# Shaping a nanobody for a Spirochaetales nucleotidyltransferase

How does a binder grip a surface where charged side chains lie among oily ones? Covering nonpolar groups releases water and favors association, but covering a charge is costly unless it finds a partner. Our target, a nucleotidyltransferase from Spirochaetales, poses this problem across a site of helix, strand and loop.

Target sequence: MAREYVNQRILSAAATKIRARYDSAQIILFGSTARGTDIPGSDIDLCVVIENPSERLLDISRVLRKDLHPILSGPLDLLVYDKNTFEDRSAFPLTMEAEIAEQGVRL

Starting nanobody: QVQLQESGGGLVQAGGSLRLSCAASGTLENFLSMGWYRQAPGKEREFVAAINRKGDTEYADSVKGRFTISRDNAKNTVYLQMNSLKPEDTAVYYCAVKMRTSDSFSFSKYWGQGTQVTVSS

A model of the two together, with the target as the first chain:
């Protein structure tokens, strides 16, 4: 009941679009949607982890936001990391990265 | 496989000090962090302190400034120096290791058996 707003087709389309640019990206849904506590109007929270990115992460984030805008019908919270930074931060339990790694849903 | 053995617990008066040790056996090549959690009777297990491969540390607010985590350069033992102990620090202290399980971002957490710390007034 509380998870009826999760649209697997939209999430799958978003993951496909991201991987069209970054084919080995790890894509993790987090936040209320991943916990099943989302409501209509909730943000879609995506974490994208890229091994050895060749571009600045801010530039990657801008490109992905443009690609995803026509696919996602609600607000997008997008976090982009290189793999080493994500692992270093997620090693500590009091970080947002650790929460994403423990409670997130892989797409 | 990783196995963890805690030691150094005991009974101490408030204001006193204890040093906990955690000896790890097995392969630690893929560890992300080593650390300490504690559980008082009737409470949930809570984070105390952790140290990563680079030597960076994180502490729970309740112990910051009083506890210090460190790691042996031989890489198999982590220590928790506990100073200015208070009765509310009374708990079973558990060593934990967070390990990367593969080339993915998945991980496993391994726990020790625990060591009792009791702080009396």

Every structure and binding outcome here is a computer prediction, with no assay behind it. Numbering runs sequentially along each chain and follows no antibody scheme. Each variant is built on the best design so far, called the reference, and compared with it. The first reference is the starting nanobody, which has no reliably predicted position on the target.

## 1. Ser33Asp

Is binding lower or higher after Ser33Asp, in the binder's CDR1 loop?

Result: Lower, by prediction. The swap replaces a small hydroxyl group with a negative charge, but neither design docks convincingly, so contacts cannot explain the drop. The starting design remains the reference.

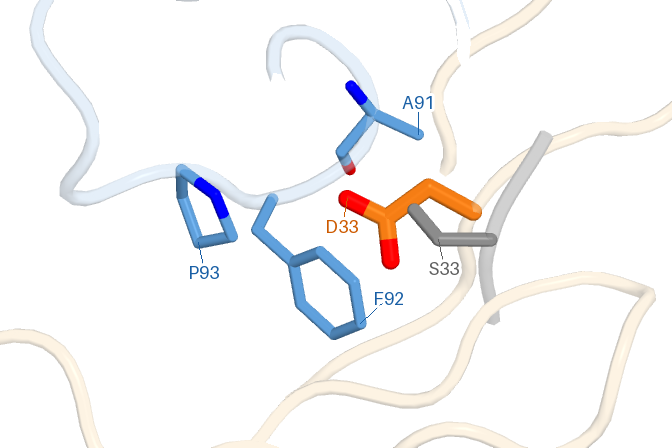
Ser33Asp near target Ala91, Phe92 and Pro93, with the old side chain gray, the new one orange and the target's residues blue. These views use one predicted model apiece and draw its polar contacts as dashes; the text goes by what most predictions agree on, which may be fewer bonds.

## 2. Leu32Val

How does Leu32Val, next door in CDR1, stack up against the reference?

Result: Behind it in predicted binding. Valine is shorter and branches closer to the backbone. Again there is no dependable complex to interpret, and the swap is set aside.

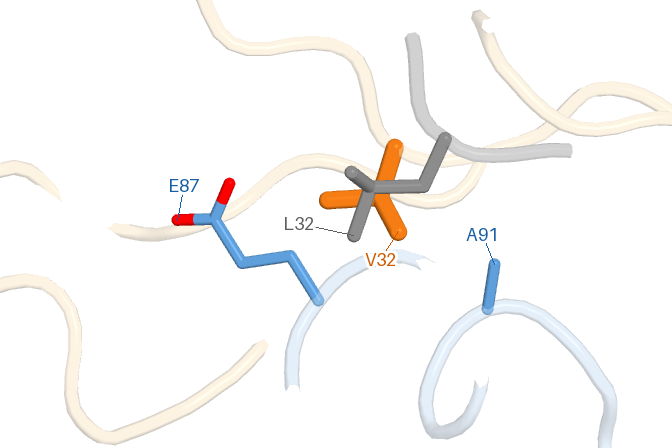
Leu32Val with target Glu87 and Ala91.

## 3. Leu32Val + Ser104Pro

Would you say that Leu32Val + Ser104Pro, in CDR1 and CDR3, pushes affinity up or down?

Result: Up, by a large predicted margin. A well-defined complex appears, with Val32 against target Ala91 and Pro104 against target Gln26, Val49 and Lys83. Since the valine alone lost ground, adding the proline makes the difference, though it may need the valine beside it. Its ring probably both stiffens CDR3 and supplies a nonpolar contact surface. This variant becomes the reference.

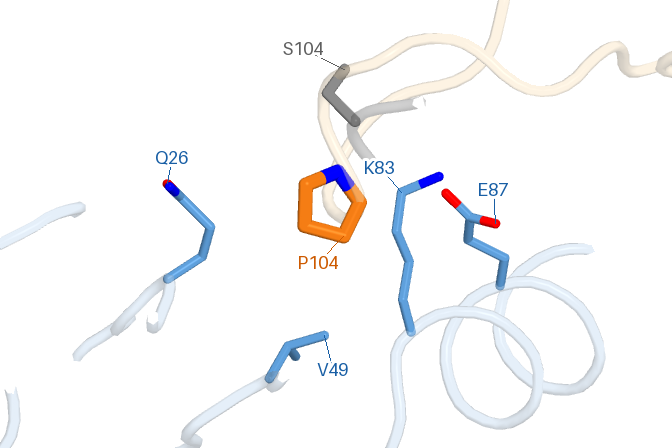
Ser104Pro with target Gln26, Val49, Lys83 and Glu87, the old binder laid onto the new pose.

## 4. Arg100Lys + Asp103Arg

If Arg100Lys + Asp103Arg were made in CDR3, would binding suffer?

Result: Yes, it is predicted to suffer. Arg100 forms salt bridges with target Glu87 and Asp88, whereas lysine keeps only the Glu87 bridge. Asp103 pairs with target Arg106, whereas arginine sets positive against positive. Binder Lys98 gains a bridge to target Glu102, but Pro104 slips off target Val49 and Lys83. Poorer charge matching is a likely cause, and either swap could contribute. Neither is kept.

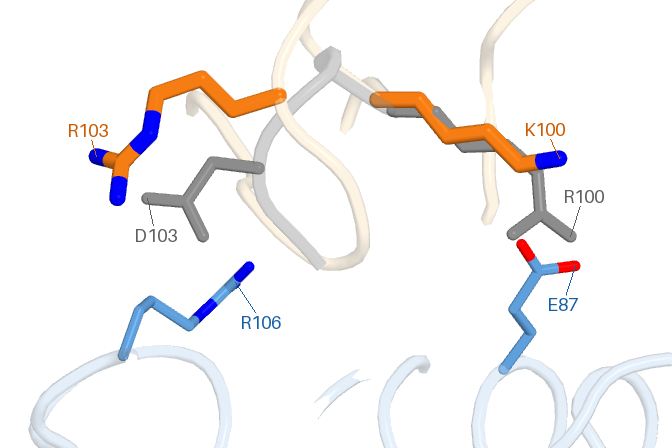
Arg100Lys + Asp103Arg with target Glu87 and Arg106, the old binder laid onto the new pose.

## 5. Asn52Asp + Glu58Asn

Is binding lower or higher after Asn52Asp + Glu58Asn in CDR2?

Result: Far lower, in the prediction. Both original residues lie against target Phe92, and Glu58 also touches target Leu94 and hydrogen-bonds to its backbone. The variant has no settled placement. A new charge beside the ring or lost reach at position 58 could be responsible. The reference stands.

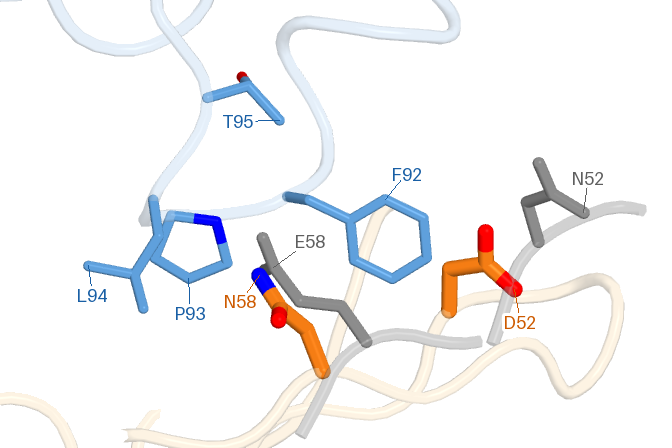
Asn52Asp + Glu58Asn with target Phe92, Pro93, Leu94 and Thr95.

## 6. Asp56Phe

How does Asp56Phe, also in CDR2, compare with the reference?

Result: Far behind in modelled binding. Asp56 rests against target Phe92, so an aromatic partner might seem attractive, yet the complex becomes uncertain. Perhaps the ring is too bulky, or aspartate helps shape the loop. Asp56 stays.

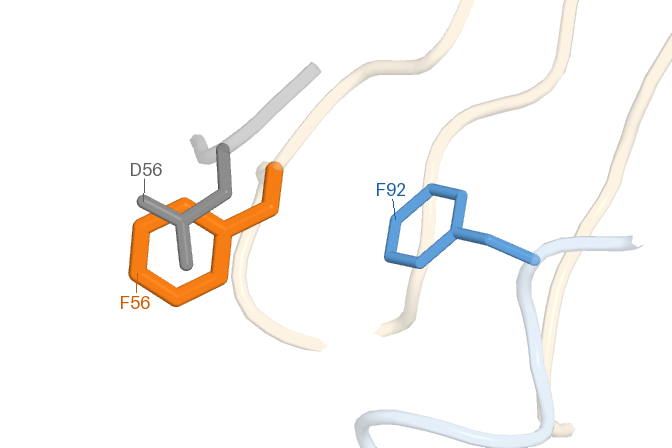
Asp56Phe beside target Phe92.

## 7. Asp56Val + Phe105Ile

What is your view: does Asp56Val + Phe105Ile, in CDR2 and CDR3, move affinity up or down?

Result: Sharply down, as computed. Besides changing a neighbor of target Phe92, this removes the Phe105 ring, which nestles among target Gln26, Ile27, Ile28, Val49, Phe86, Ala101 and Arg106. No trustworthy pose remains, and we cannot divide the blame. Both swaps are dropped.

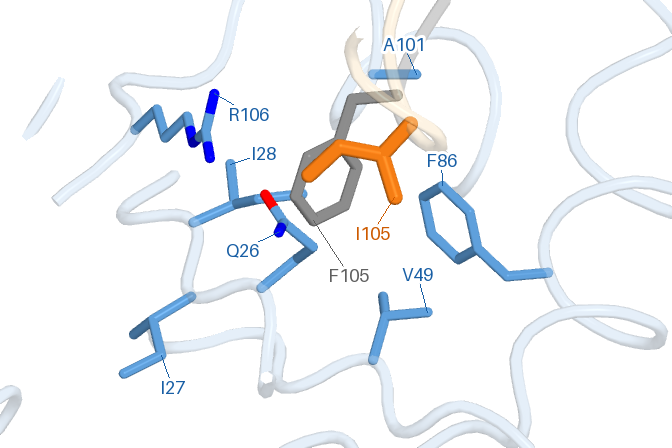
Phe105Ile among target Gln26, Ile27, Ile28, Val49, Phe86, Ala101 and Arg106.

## 8. Phe105Trp

Would binding suffer with Phe105Trp in CDR3?

Result: Yes, predicted binding suffers badly. Tryptophan is aromatic too, but the nanobody loses its defined placement. The largely nonpolar pocket around target Ile28, Val49 and Phe86 seems to fit a single flat ring, with little room for a fused pair. Phe105 stays.

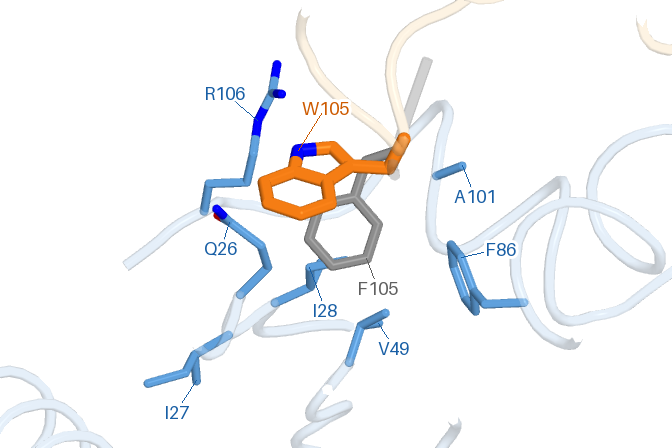
Phe105Trp among target Gln26, Ile27, Ile28, Val49, Phe86, Ala101 and Arg106.

## 9. Asp103Gly

Does Asp103Gly in CDR3 leave binding lower or higher?

Result: Much lower, the prediction says. The salt bridge to target Arg106 goes, and so does any clear docking. Together with variant 4, this suggests the negative charge matters, although glycine may also loosen the loop. Asp103 is retained.

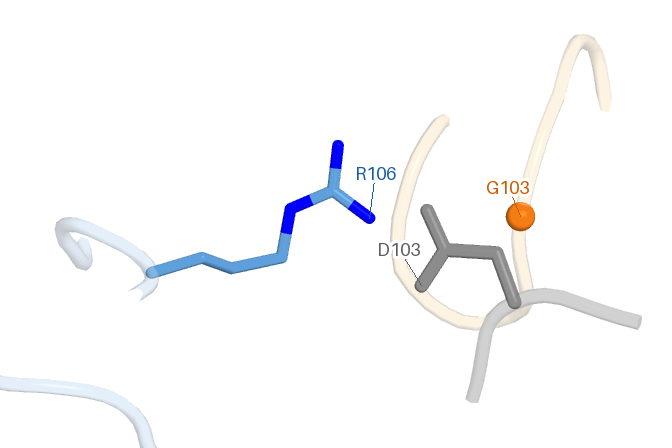
Asp103Gly beside target Arg106.

## 10. Ser102Pro

Where does Ser102Pro, in CDR3, stand against the reference?

Result: Ahead of it in predicted binding. Serine and proline both only graze target Lys83, and binder Ser33 even loses a hydrogen bond to the backbone of target Ala91. Contacts therefore do not explain the gain; proline may help hold CDR3 in its bound shape. This is the new reference.

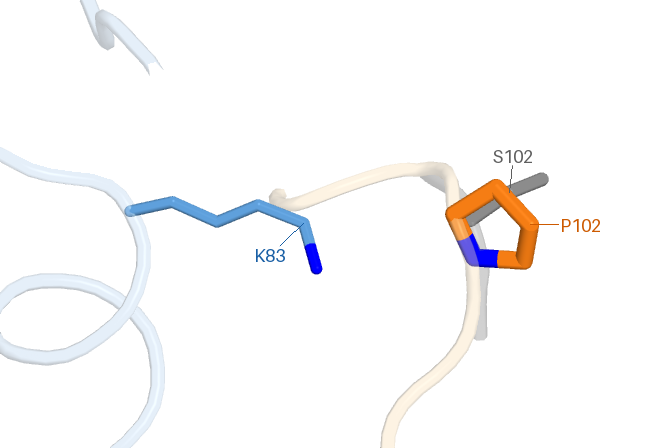
Ser102Pro near target Lys83.

## 11. Ala50Met + Phe107Arg

Do you expect Ala50Met + Phe107Arg, in CDR2 and CDR3, to push affinity up or down?

Result: Down, with a large predicted loss. Ala50 sits against target Phe92, while Phe107 covers target Glu87, Ser90 and Ala91. With two long side chains in their places, the binder finds no convincing position. Crowding at either site is possible, and neither swap is kept.

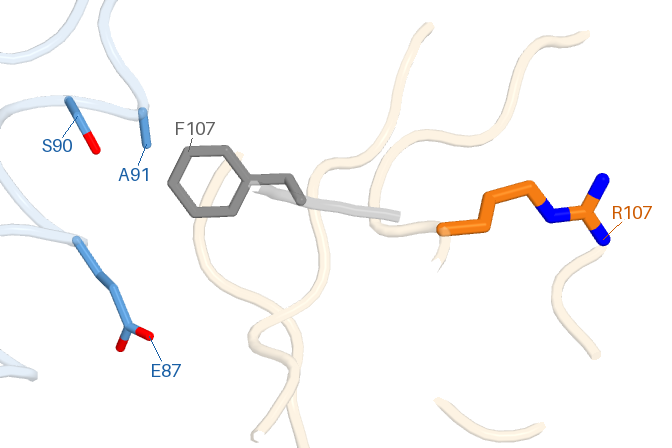
Phe107Arg with target Glu87, Ser90 and Ala91, the variant laid onto the earlier design's pose.

## 12. Ala50Thr

If Ala50Thr were made in CDR2, would binding suffer?

Result: Yes, severely, by prediction. Even this modest enlargement turns a contact with target Phe92 into an uncertain complex. The ring apparently leaves room for little more than a methyl group, which would also fit the methionine result. Ala50 stays.

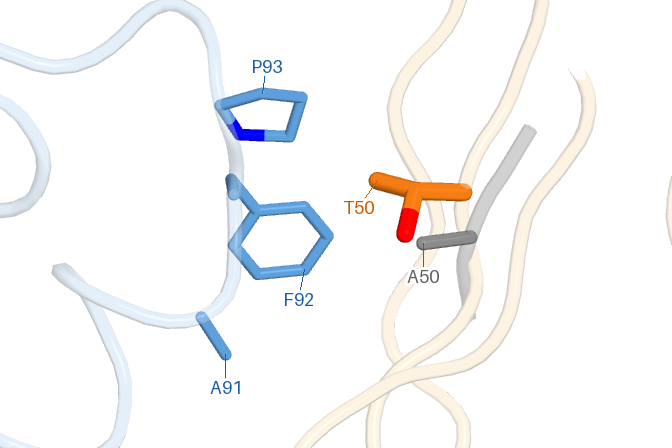
Ala50Thr with target Ala91, Phe92 and Pro93.

## 13. Ser33Thr

Is binding lower or higher after Ser33Thr in CDR1?

Result: Predicted to be higher. Serine only brushes target Ala91, whereas threonine presses against both Ala91 and Phe92. Its extra methyl group probably fills a small gap, without the charge that aspartate brought. Thr33 joins the reference.

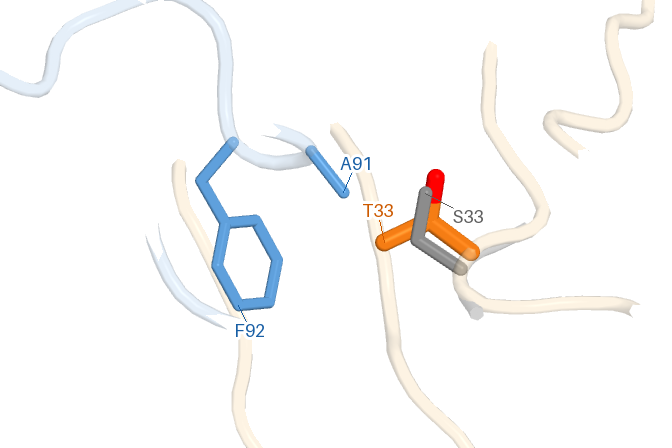
Ser33Thr with target Ala91 and Phe92.

## 14. Phe105Ile + Phe107Val

How does the CDR3 pair Phe105Ile + Phe107Val measure up to the reference?

Result: Far behind in computed binding. Ile105 keeps part of the pocket but loses target Ile27, Val49 and Ala101. Val107 makes no lasting contact where the ring covered target Glu87, Ser90 and Ala91. Binder Arg100 also lets go of target Asn84 and Asp88, and binder Thr101 loses its backbone hydrogen bond to target Lys83. The loop seems less well seated, through either swap or both. The reference is unchanged.

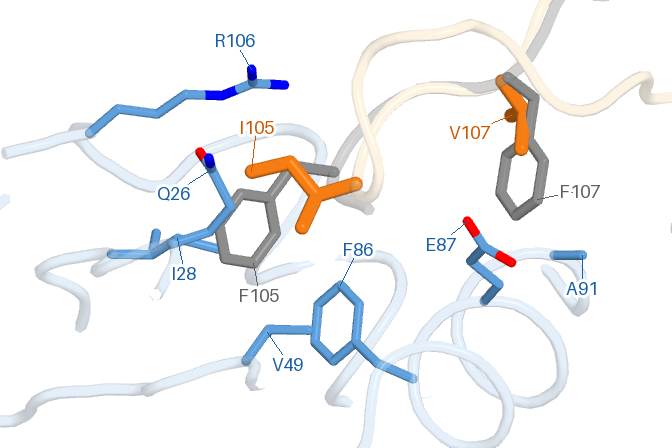
Phe105Ile + Phe107Val with target Gln26, Ile28, Val49, Phe86, Glu87, Ala91 and Arg106.

## 15. Phe107Leu

In your opinion, does Phe107Leu in CDR3 send affinity up or down?

Result: Neither, it seems; predicted binding is about level. Leucine keeps target Glu87 and Ala91 but misses Ser90. Binder Arg100 gains a hydrogen bond to the backbone of target Asn84, while Phe105 loses touch with target Ala101. A ring appears dispensable at 107, but with no clear gain the reference stays.

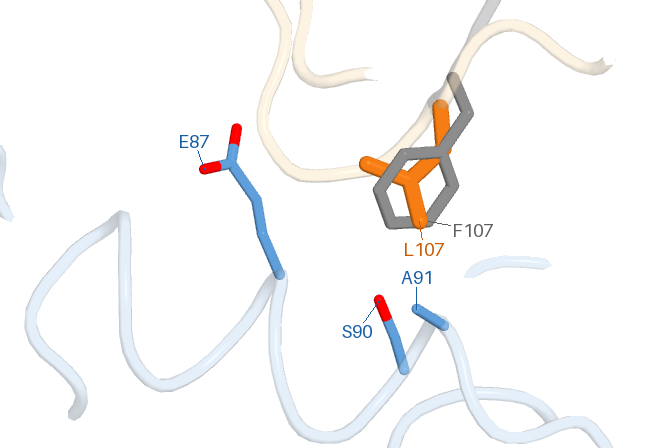
Phe107Leu with target Glu87, Ser90 and Ala91.

## 16. Phe107Tyr

Would Phe107Tyr, at the same position, hurt binding?

Result: Yes, the predicted loss is large. Tyrosine keeps the ring's contacts and adds hydrogen bonds to target Ser90 and the backbone of target Glu87 and Ala91. However, binder Arg100 and Thr101 lose their hydrogen bonds to target Asn84 and Lys83, respectively, and Phe105 leaves target Ile27. Accommodating the hydroxyl may displace the rest of the loop, so local gains can mislead. The swap is discarded.

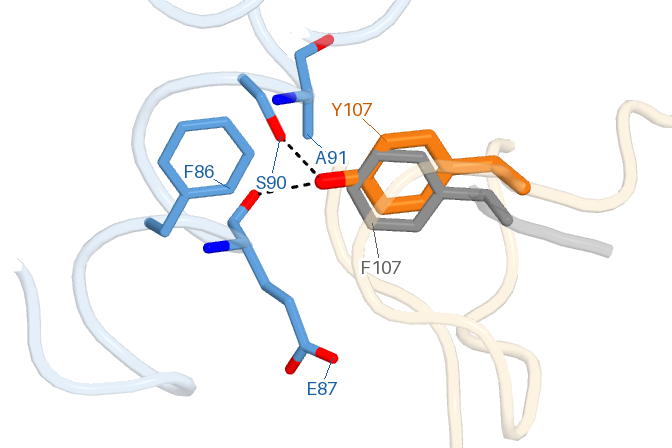
Phe107Tyr with target Phe86, Glu87, Ser90 and Ala91.

## 17. Tyr59Phe + Phe107Gln

Is binding lower or higher after Tyr59Phe + Phe107Gln, in CDR2 and CDR3?

Result: Higher, as modelled. Position 59 only skims target Leu94, before and after. Gln107 leaves the patch the ring covered and rests on target Ala101. Binder Thr33 gains a hydrogen bond to the backbone of target Ala91 as Lys98 loses one, and the backbone of binder Thr101 bonds to target Glu87. Flexible glutamine may let the loop settle, but neither swap is tested alone. Both enter the reference.

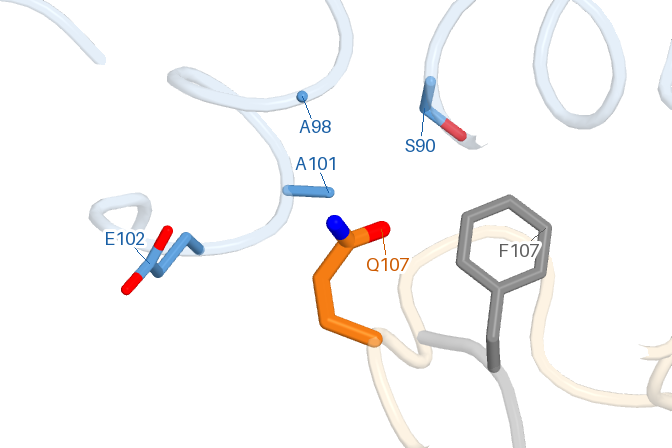
Phe107Gln with target Ser90, Ala98, Ala101 and Glu102, the old binder laid onto the new pose.

## 18. Phe59Met + Lys98Ser

How does Phe59Met + Lys98Ser, in CDR2 and CDR3, stack up against the reference?

Result: Far behind, by prediction. Methionine skims target Leu94 as phenylalanine did, but serine hardly reaches target Ala91, where lysine's long chain lay. Binder Thr101 loses its bond to target Glu87, and Gln107 leaves target Ala101. Lys98 may support CDR3, though the swap at 59 could also matter. Neither is kept.

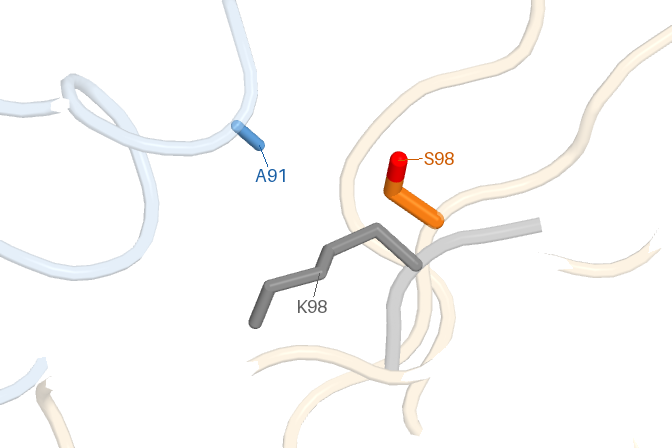
Lys98Ser beside target Ala91.

## What this target wants

The best design is variant 17, carrying Leu32Val + Ser33Thr + Tyr59Phe + Ser102Pro + Ser104Pro + Phe107Gln. It is predicted to bind far better than the start, through a confidently modelled interface.

Final nanobody: QVQLQESGGGLVQAGGSLRLSCAASGTLENFVTMGWYRQAPGKEREFVAAINRKGDTEFADSVKGRFTISRDNAKNTVYLQMNSLKPEDTAVYYCAVKMRTPDPFSQSKYWGQGTQVTVSS

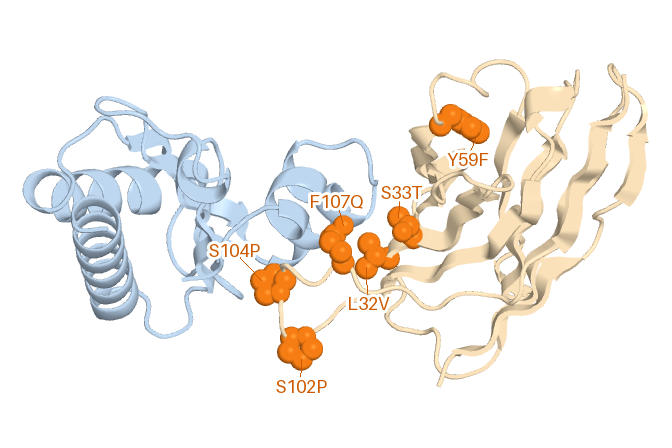
The final complex, target pale blue and binder pale orange, with side chains that differ from the start as orange spheres.

The predictions favor a CDR3 that sets Phe105 into the pocket around target Ile28, Val49 and Phe86, with its backbone hydrogen-bonded to target Arg106. They favor prolines at binder positions 102 and 104, and matched charges nearby: Arg100 facing target Glu87 and Asp88, and Asp103 facing target Arg106. At binder position 107, glutamine serves in the company of Phe59, and leucine does about as well as phenylalanine.

Along target Ala91 to Leu94, they favor a close fit. Binder Val32, Thr33 and the long chain of Lys98 cover target Ala91. Thr33, tiny Ala50 and polar Asn52, Asp56 and Glu58 surround target Phe92, while framework Phe47 lies on target Pro93 and Leu94.

The changes to avoid, on these predictions, are extra bulk at binder positions 50, 56 or 105, loss of the negative charge at 103, and tyrosine at 107, whose new hydrogen bonds come at the expense of the neighboring contacts.